The starting design is a 63-residue, three-helix minibinder that lays its second helix against a site made largely of loops on bacterial adenylyl-sulfate kinase. Every structure and outcome here is a computed prediction, untested by experiment.

Target sequence: MTFRFDPPKLVDNDYKLTKSVKSRDLFKPTGLITRQNREARNRHRSYIIWLTGLSGSGKSTIARELERVLFEKKYQVMILDGDIVRHGLNSDLGFSLEDRKENIRRIGETARLLMEAGIITICAFISPYSSDRKRVREIVPEGEFIEIFVDCPLEECERRDPKGLYKKARSGLIKNFTGIDDPFEMPNKPEILIDTQKLTVEESVNKILKYLSKNSYFLDPAEV

Starting binder: MSILDELEDILEYYENDKDPSDYDDDDWEIFELLAWQLDADGSDRAKRLYARLNDMLLRARSA

On the binder's second helix, D25 and D26 hydrogen-bond to the target's backbone, while I30 and L33 cover a hydrophobic patch around target F177. The first helix lies along target K163, L165 and K168, and the third reaches target H87. Substitution positions always refer to the binder.

## Candidate 1

What follows from D to L at position 25, D to W at 26, W to R at 28 and Q to I at 37? The originals hydrogen-bond to target I126, G56, D83 and K175, respectively.

Result: Predicted binding is far weaker, with no reliable placement on the target. Lost polar contacts are a plausible cause, but no single substitution can be blamed.

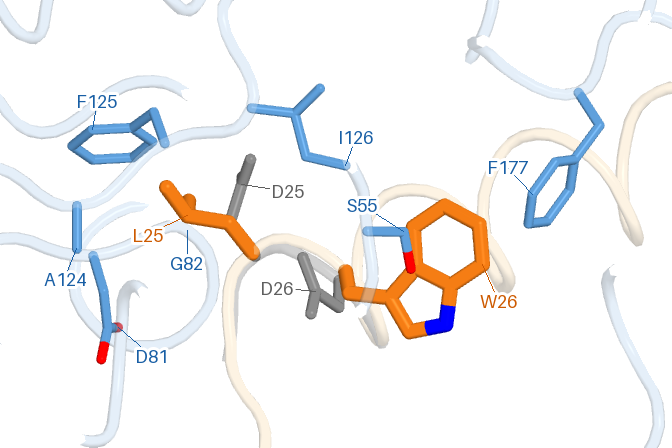
Substitutions D to W at 26 and D to L at 25, overlaid on the earlier pose, with old side chains gray, new ones orange and target residues, including S55 and I126, blue. The close-ups each come from a single predicted structure, whose polar contacts are dashed; some don't hold up in repeat predictions, and the text doesn't count them.

## Candidate 2

How does the binder fare with E to W at position 6, Y to D at 13, W to N at 28 and Q to I at 37? The originals meet target K168, K163, D83 and K175, respectively.

Result: Predicted binding weakens sharply, and the docking becomes uncertain, perhaps because two helices lose contacts at once.

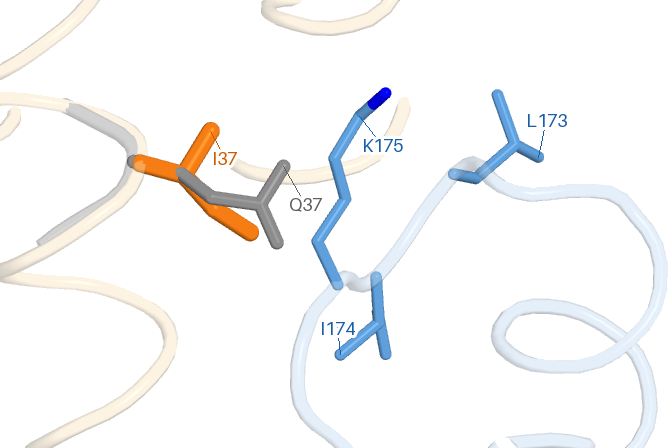
Q to I at 37, overlaid on the earlier pose beside target L173, I174 and K175.

## Candidate 3

Binder E32 forms salt bridges with target R86 and R100. What does reversing its charge, E to R at position 32, do?

Result: Predicted binding is about the same, and the starting design remains the running best. Arginine still rests against target F95 and hydrogen-bonds to the N176 backbone. Binder E29 now pairs with target R100, which may offset the repulsion.

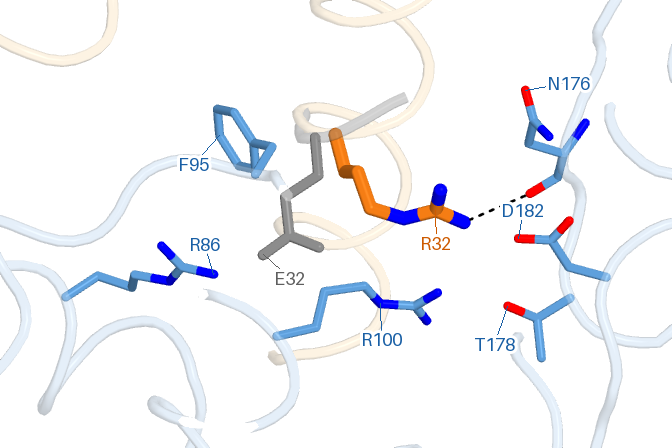
E to R at 32, with target R86, F95, R100 and N176.

## Candidate 4

Binder D25 lies against target G82 and F125 and hydrogen-bonds to the I126 backbone. What comes of D to G at position 25?

Result: Predicted binding is much weaker, and no dependable pose emerges. Glycine offers no side chain for hydrogen bonding and may also loosen the helix.

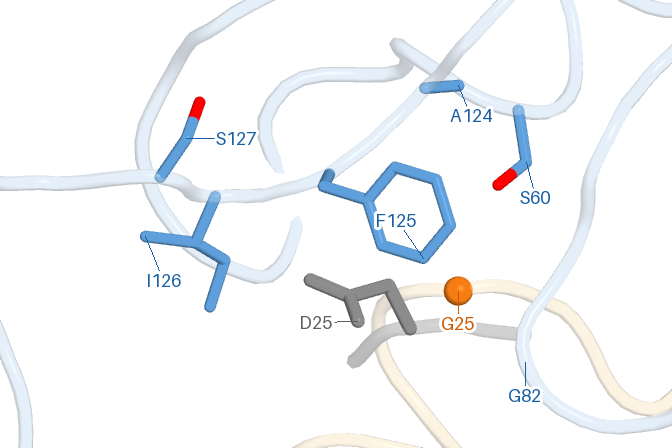
D to G at 25, with target G82, F125 and I126.

## Candidate 5

What happens with Y to F at position 23, W to Y at 28 and R to A at 61? Binder Y23 and W28 both touch target D83, and binder R61 touches target H87.

Result: Predicted binding hardly changes, so nothing is kept. Binder Y28 sits against target G82, V85 and R86, while the other two make little contact. A smaller aromatic ring seems adequate at 28.

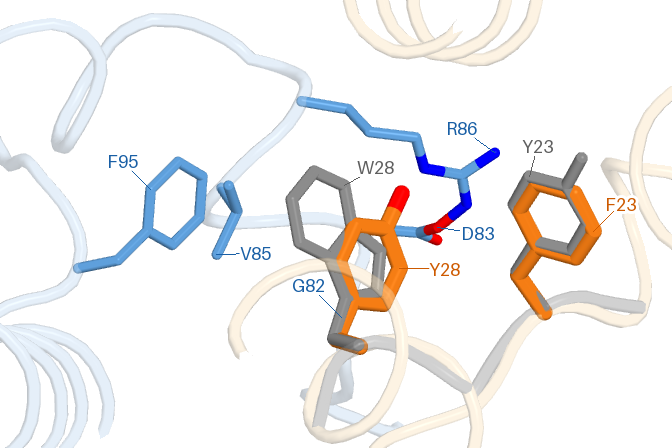
W to Y at 28 and Y to F at 23, with target G82, D83 and R86.

## Candidate 6

What about D to N at position 22, D to M at 25 and Q to Y at 37? The first original grazes target R64; the others hydrogen-bond to the target backbone.

Result: Predicted binding is far weaker, with no settled pose. Losing binder D25 could suffice, judging by candidate 4.

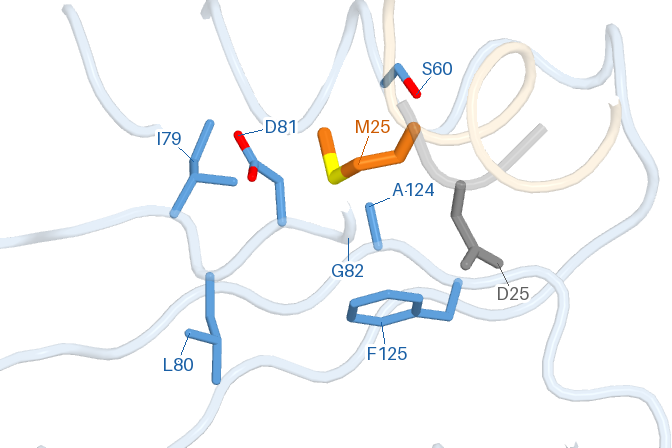
D to M at 25, with target D81, G82 and F125.

## Candidate 7

Binder W28 touches target D83 and R86, binder L33 covers target I174 and F177, and binder A35 meets target F95. How do W to Y at position 28, L to N at 33 and A to W at 35 fare?

Result: Predicted binding weakens greatly, leaving the placement unresolved. Since candidate 5 tolerates the tyrosine, the likelier causes are polarity at 33 or bulk at 35.

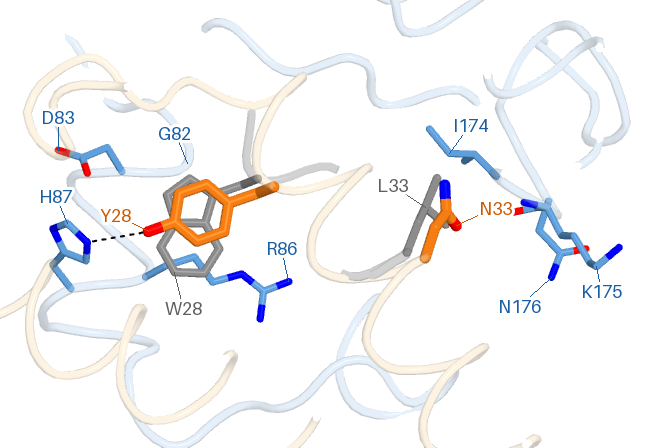
W to Y at 28 and L to N at 33, with target D83, R86 and I174.

## Candidate 8

What follows from Y to F at position 23, W to Y at 28, E to H at 29 and E to G at 32? Both aromatics touch target D83, binder E29 hydrogen-bonds to target T178, and binder E32 pairs with target R86 and R100.

Result: Predicted binding is stronger, and all four enter the running best. Histidine keeps a bond to the target T178 backbone and adds contact with F177, while binder F31 reaches target F95. Better ring packing may help, though no substitution is isolated.

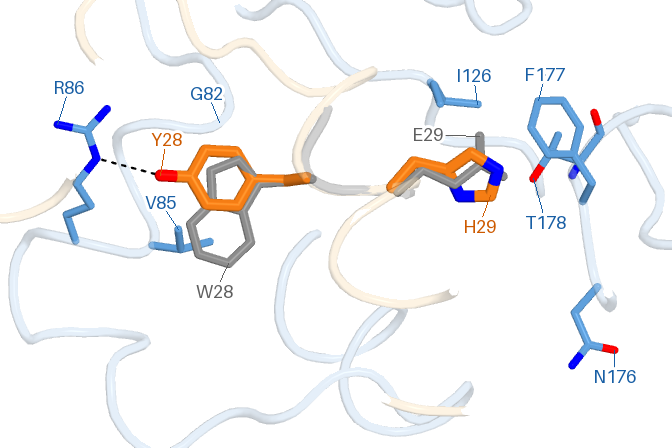
W to Y at 28 and E to H at 29, with target G82, F177 and T178.

## Candidate 9

Binder E6 forms a salt bridge with target K168 and touches L173. What does E to D at position 6 do?

Result: Predicted binding is weaker. Aspartate still touches target K168 but loses the salt bridge and the L173 contact, probably because it is too short.

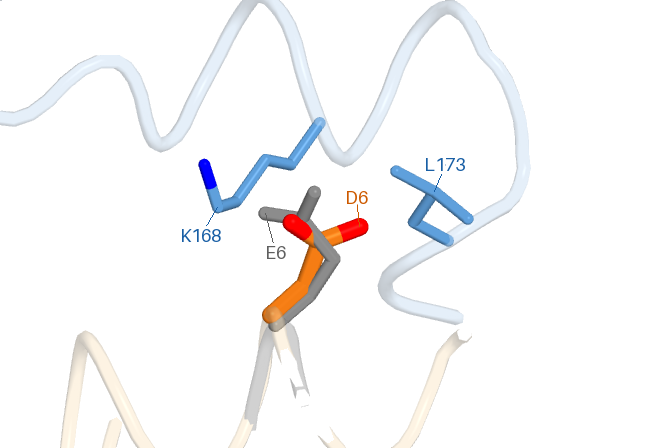
E to D at 6, with target K168 and L173.

## Candidate 10

Binder D25 now hydrogen-bonds to target D81 through its own backbone, as well as to target I126. How does D to L at position 25 fare?

Result: Predicted binding is far weaker, with no trustworthy pose. Leucine roughly matches aspartate's shape, suggesting that this site needs polarity.

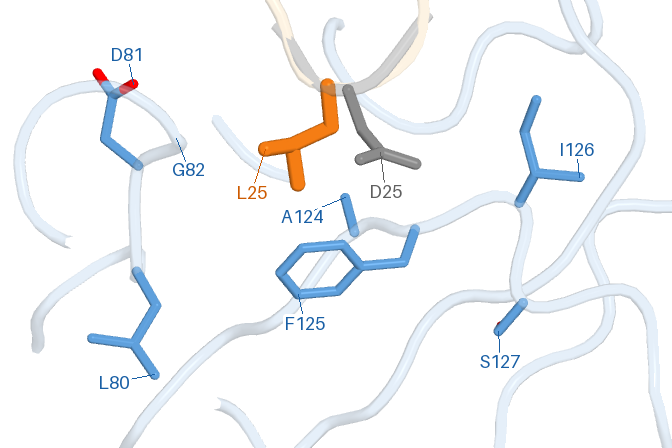
D to L at 25, with target D81, F125 and I126.

## Candidate 11

What comes of H to A at position 29, G to E at 32, W to R at 36 and R to E at 61? The histidine contacts target I126, F177 and T178; the others only brush the target.

Result: Predicted binding holds roughly level, and the running best stands. Alanine gives up most of those contacts, but binder E32 pairs with target R100 and binder R36 bonds to the target F95 backbone. Gains and losses may cancel.

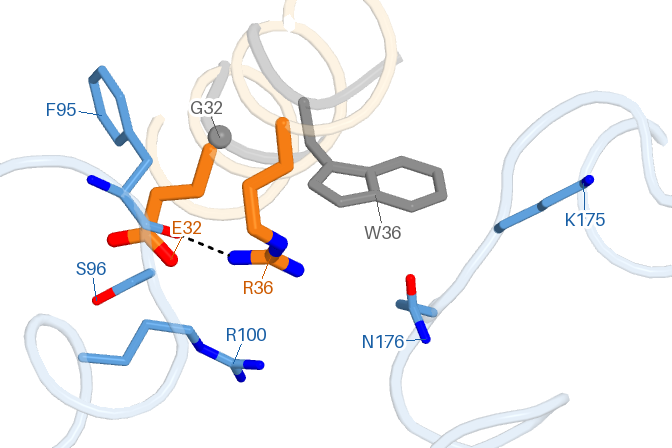
W to R at 36 and G to E at 32, with target F95 and R100.

## Candidate 12

What happens with Y to Q at position 13, D to K at 24, I to M at 30 and Q to I at 37? The originals contact target K163, S60, L165 and K175, respectively.

Result: Predicted binding is much weaker, and the docking is unreliable. Isoleucine cannot make glutamine's side-chain hydrogen bonds, one possible cause among several.

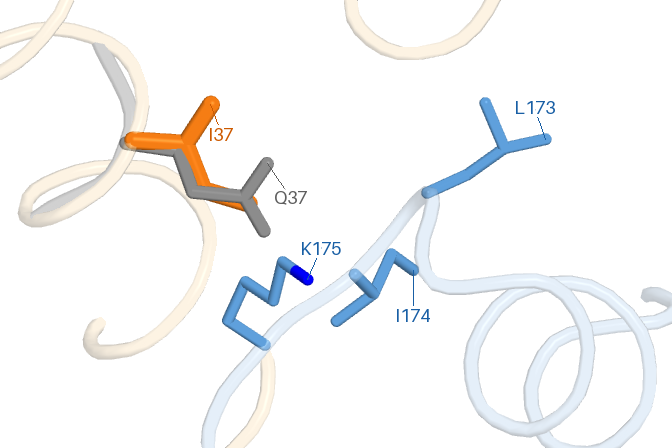
Q to I at 37, superimposed on the earlier pose near target L173, I174 and K175.

## Candidate 13

Binder D25 sits against target F125 and bonds to the I126 backbone. What about D to T at position 25?

Result: Predicted binding is weaker. Threonine bonds to the target A124 backbone instead, and binder Q37 loses contact with target I174. Its hydroxyl may partly replace aspartate, which would explain a milder loss than with glycine or leucine.

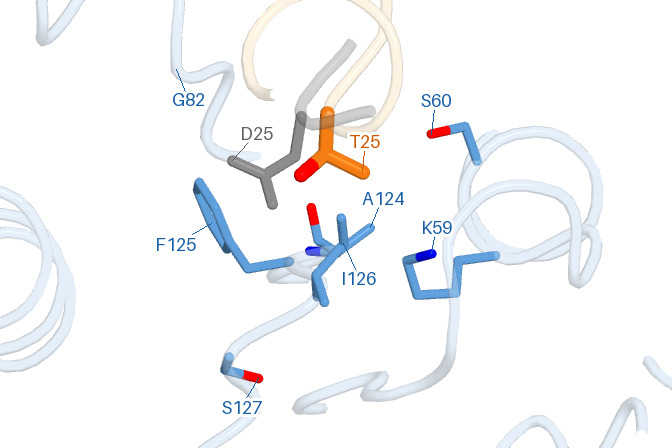
D to T at 25, with target A124, F125 and I126.

## Candidate 14

Binder D26 touches target S55, bonds to the G56 backbone and pairs with K59. What does D to E at position 26 do?

Result: Predicted binding is far weaker. Glutamate keeps those interactions, adds a hydrogen bond to target S55 and touches I126, so the contacts do not explain the loss. The longer chain may strain the fit.

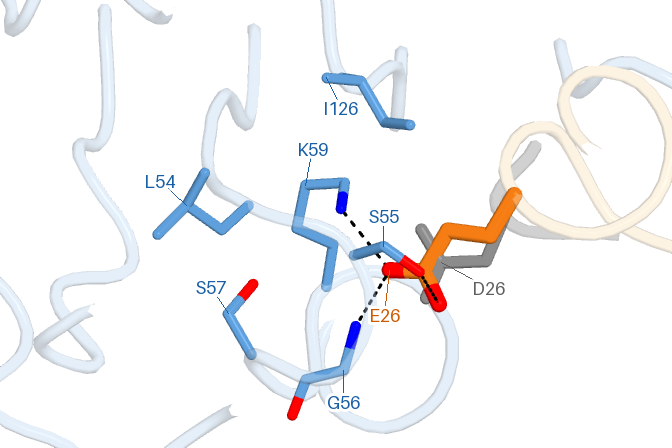
D to E at 26, with target S55, G56 and K59.

## Candidate 15

Binder G32 only grazes target F95. How does G to E at position 32 fare?

Result: Predicted binding is essentially unchanged, so glycine stays. Salt bridges with target R86 and R100 return but apparently add little, perhaps because pairing charges means stripping away their water.

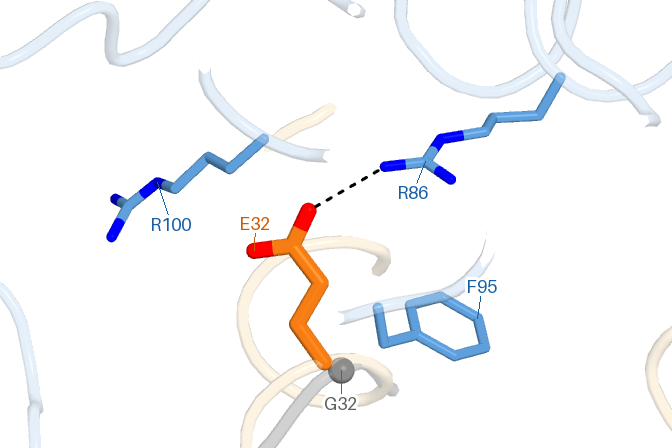
G to E at 32, with target R86, F95 and R100.

## Candidate 16

Binder L33 rests on target I174, N176 and F177. What follows from L to I at position 33?

Result: Predicted binding is stronger, and isoleucine joins the running best. It touches the same residues, so the contacts offer no explanation; its different branching may fit more snugly.

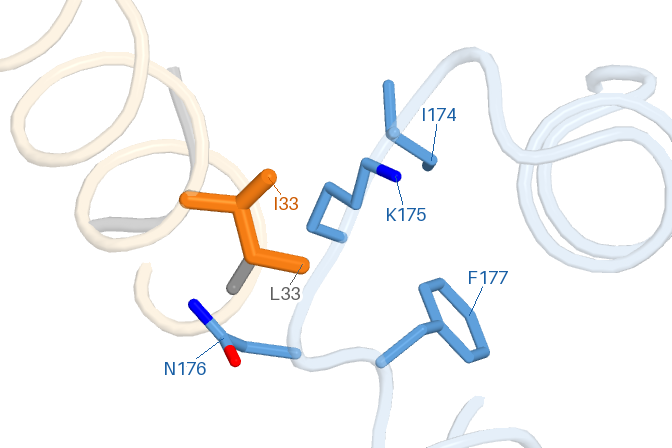
L to I at 33, with target I174, N176 and F177.

## Candidate 17

What comes of D to N at position 24, D to P at 26, D to G at 27 and Q to S at 37? Binder D27 has no lasting contact; the others meet target S60, K59 and K175, respectively.

Result: Predicted binding is far weaker, without a clear pose. Proline cannot pair with target K59, and it and glycine may distort the helix.

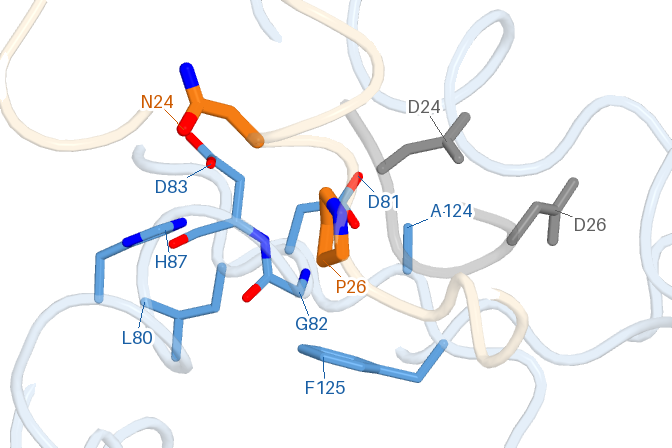
D to P at 26 and D to N at 24, overlaid on the earlier pose with target D81, G82 and F125.

## Candidate 18

What happens with Y to Q at position 14, W to M at 36 and R to Y at 61? Only the arginine has a consistent contact, with target H87.

Result: Predicted binding is stronger, and all three are kept. Methionine lies against target F95 and S96, tyrosine adds a hydrogen bond to the target H87 backbone, and binder D17 pairs with target K163, which the glutamine grazes. Any of these may contribute.

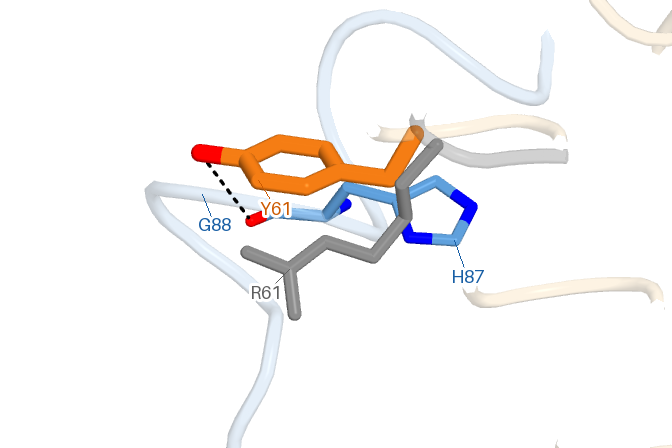
R to Y at 61, with target H87 and G88.

## What this target wants

Candidate 18 is the overall best, combining its substitutions with those of candidates 8 and 16. Its predicted binding is far stronger than the starting design's, and its interface is modelled with confidence.

Final binder: MSILDELEDILEYQENDKDPSDFDDDDYHIFGILAMQLDADGSDRAKRLYARLNDMLLRAYSA

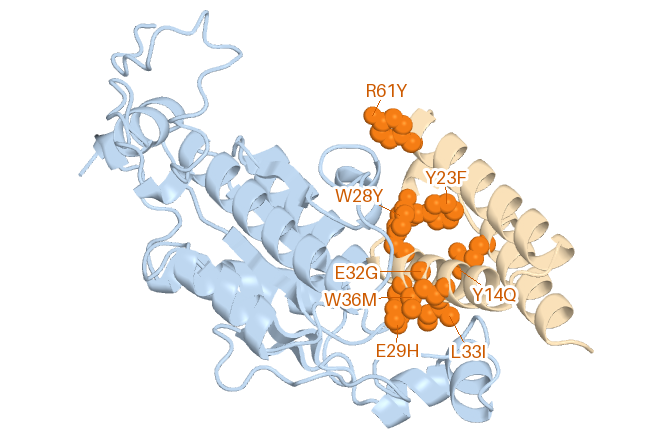
The final complex, with the target pale blue, the binder pale orange and side chains that differ from the start as orange spheres.

The predictions most clearly favor aspartates at binder positions 25 and 26, one bonding to the target I126 backbone and the other to target G56 and K59. They prefer glutamate to aspartate at 6, for reaching target K168, and isoleucine to leucine at 33, against target I174 and F177.

Histidine at 29, methionine at 36 and tyrosine at 61 are favored only as parts of groups. Glutamine at 37 looks worth keeping, though it is never replaced alone. Position 28 accepts tryptophan or tyrosine, and 32 tolerates glutamate, arginine or glycine.

The predictions argue against glycine, threonine or hydrophobic side chains at 25, against even the small extension to glutamate at 26, and, less certainly, against polarity at 33 or bulk at 35.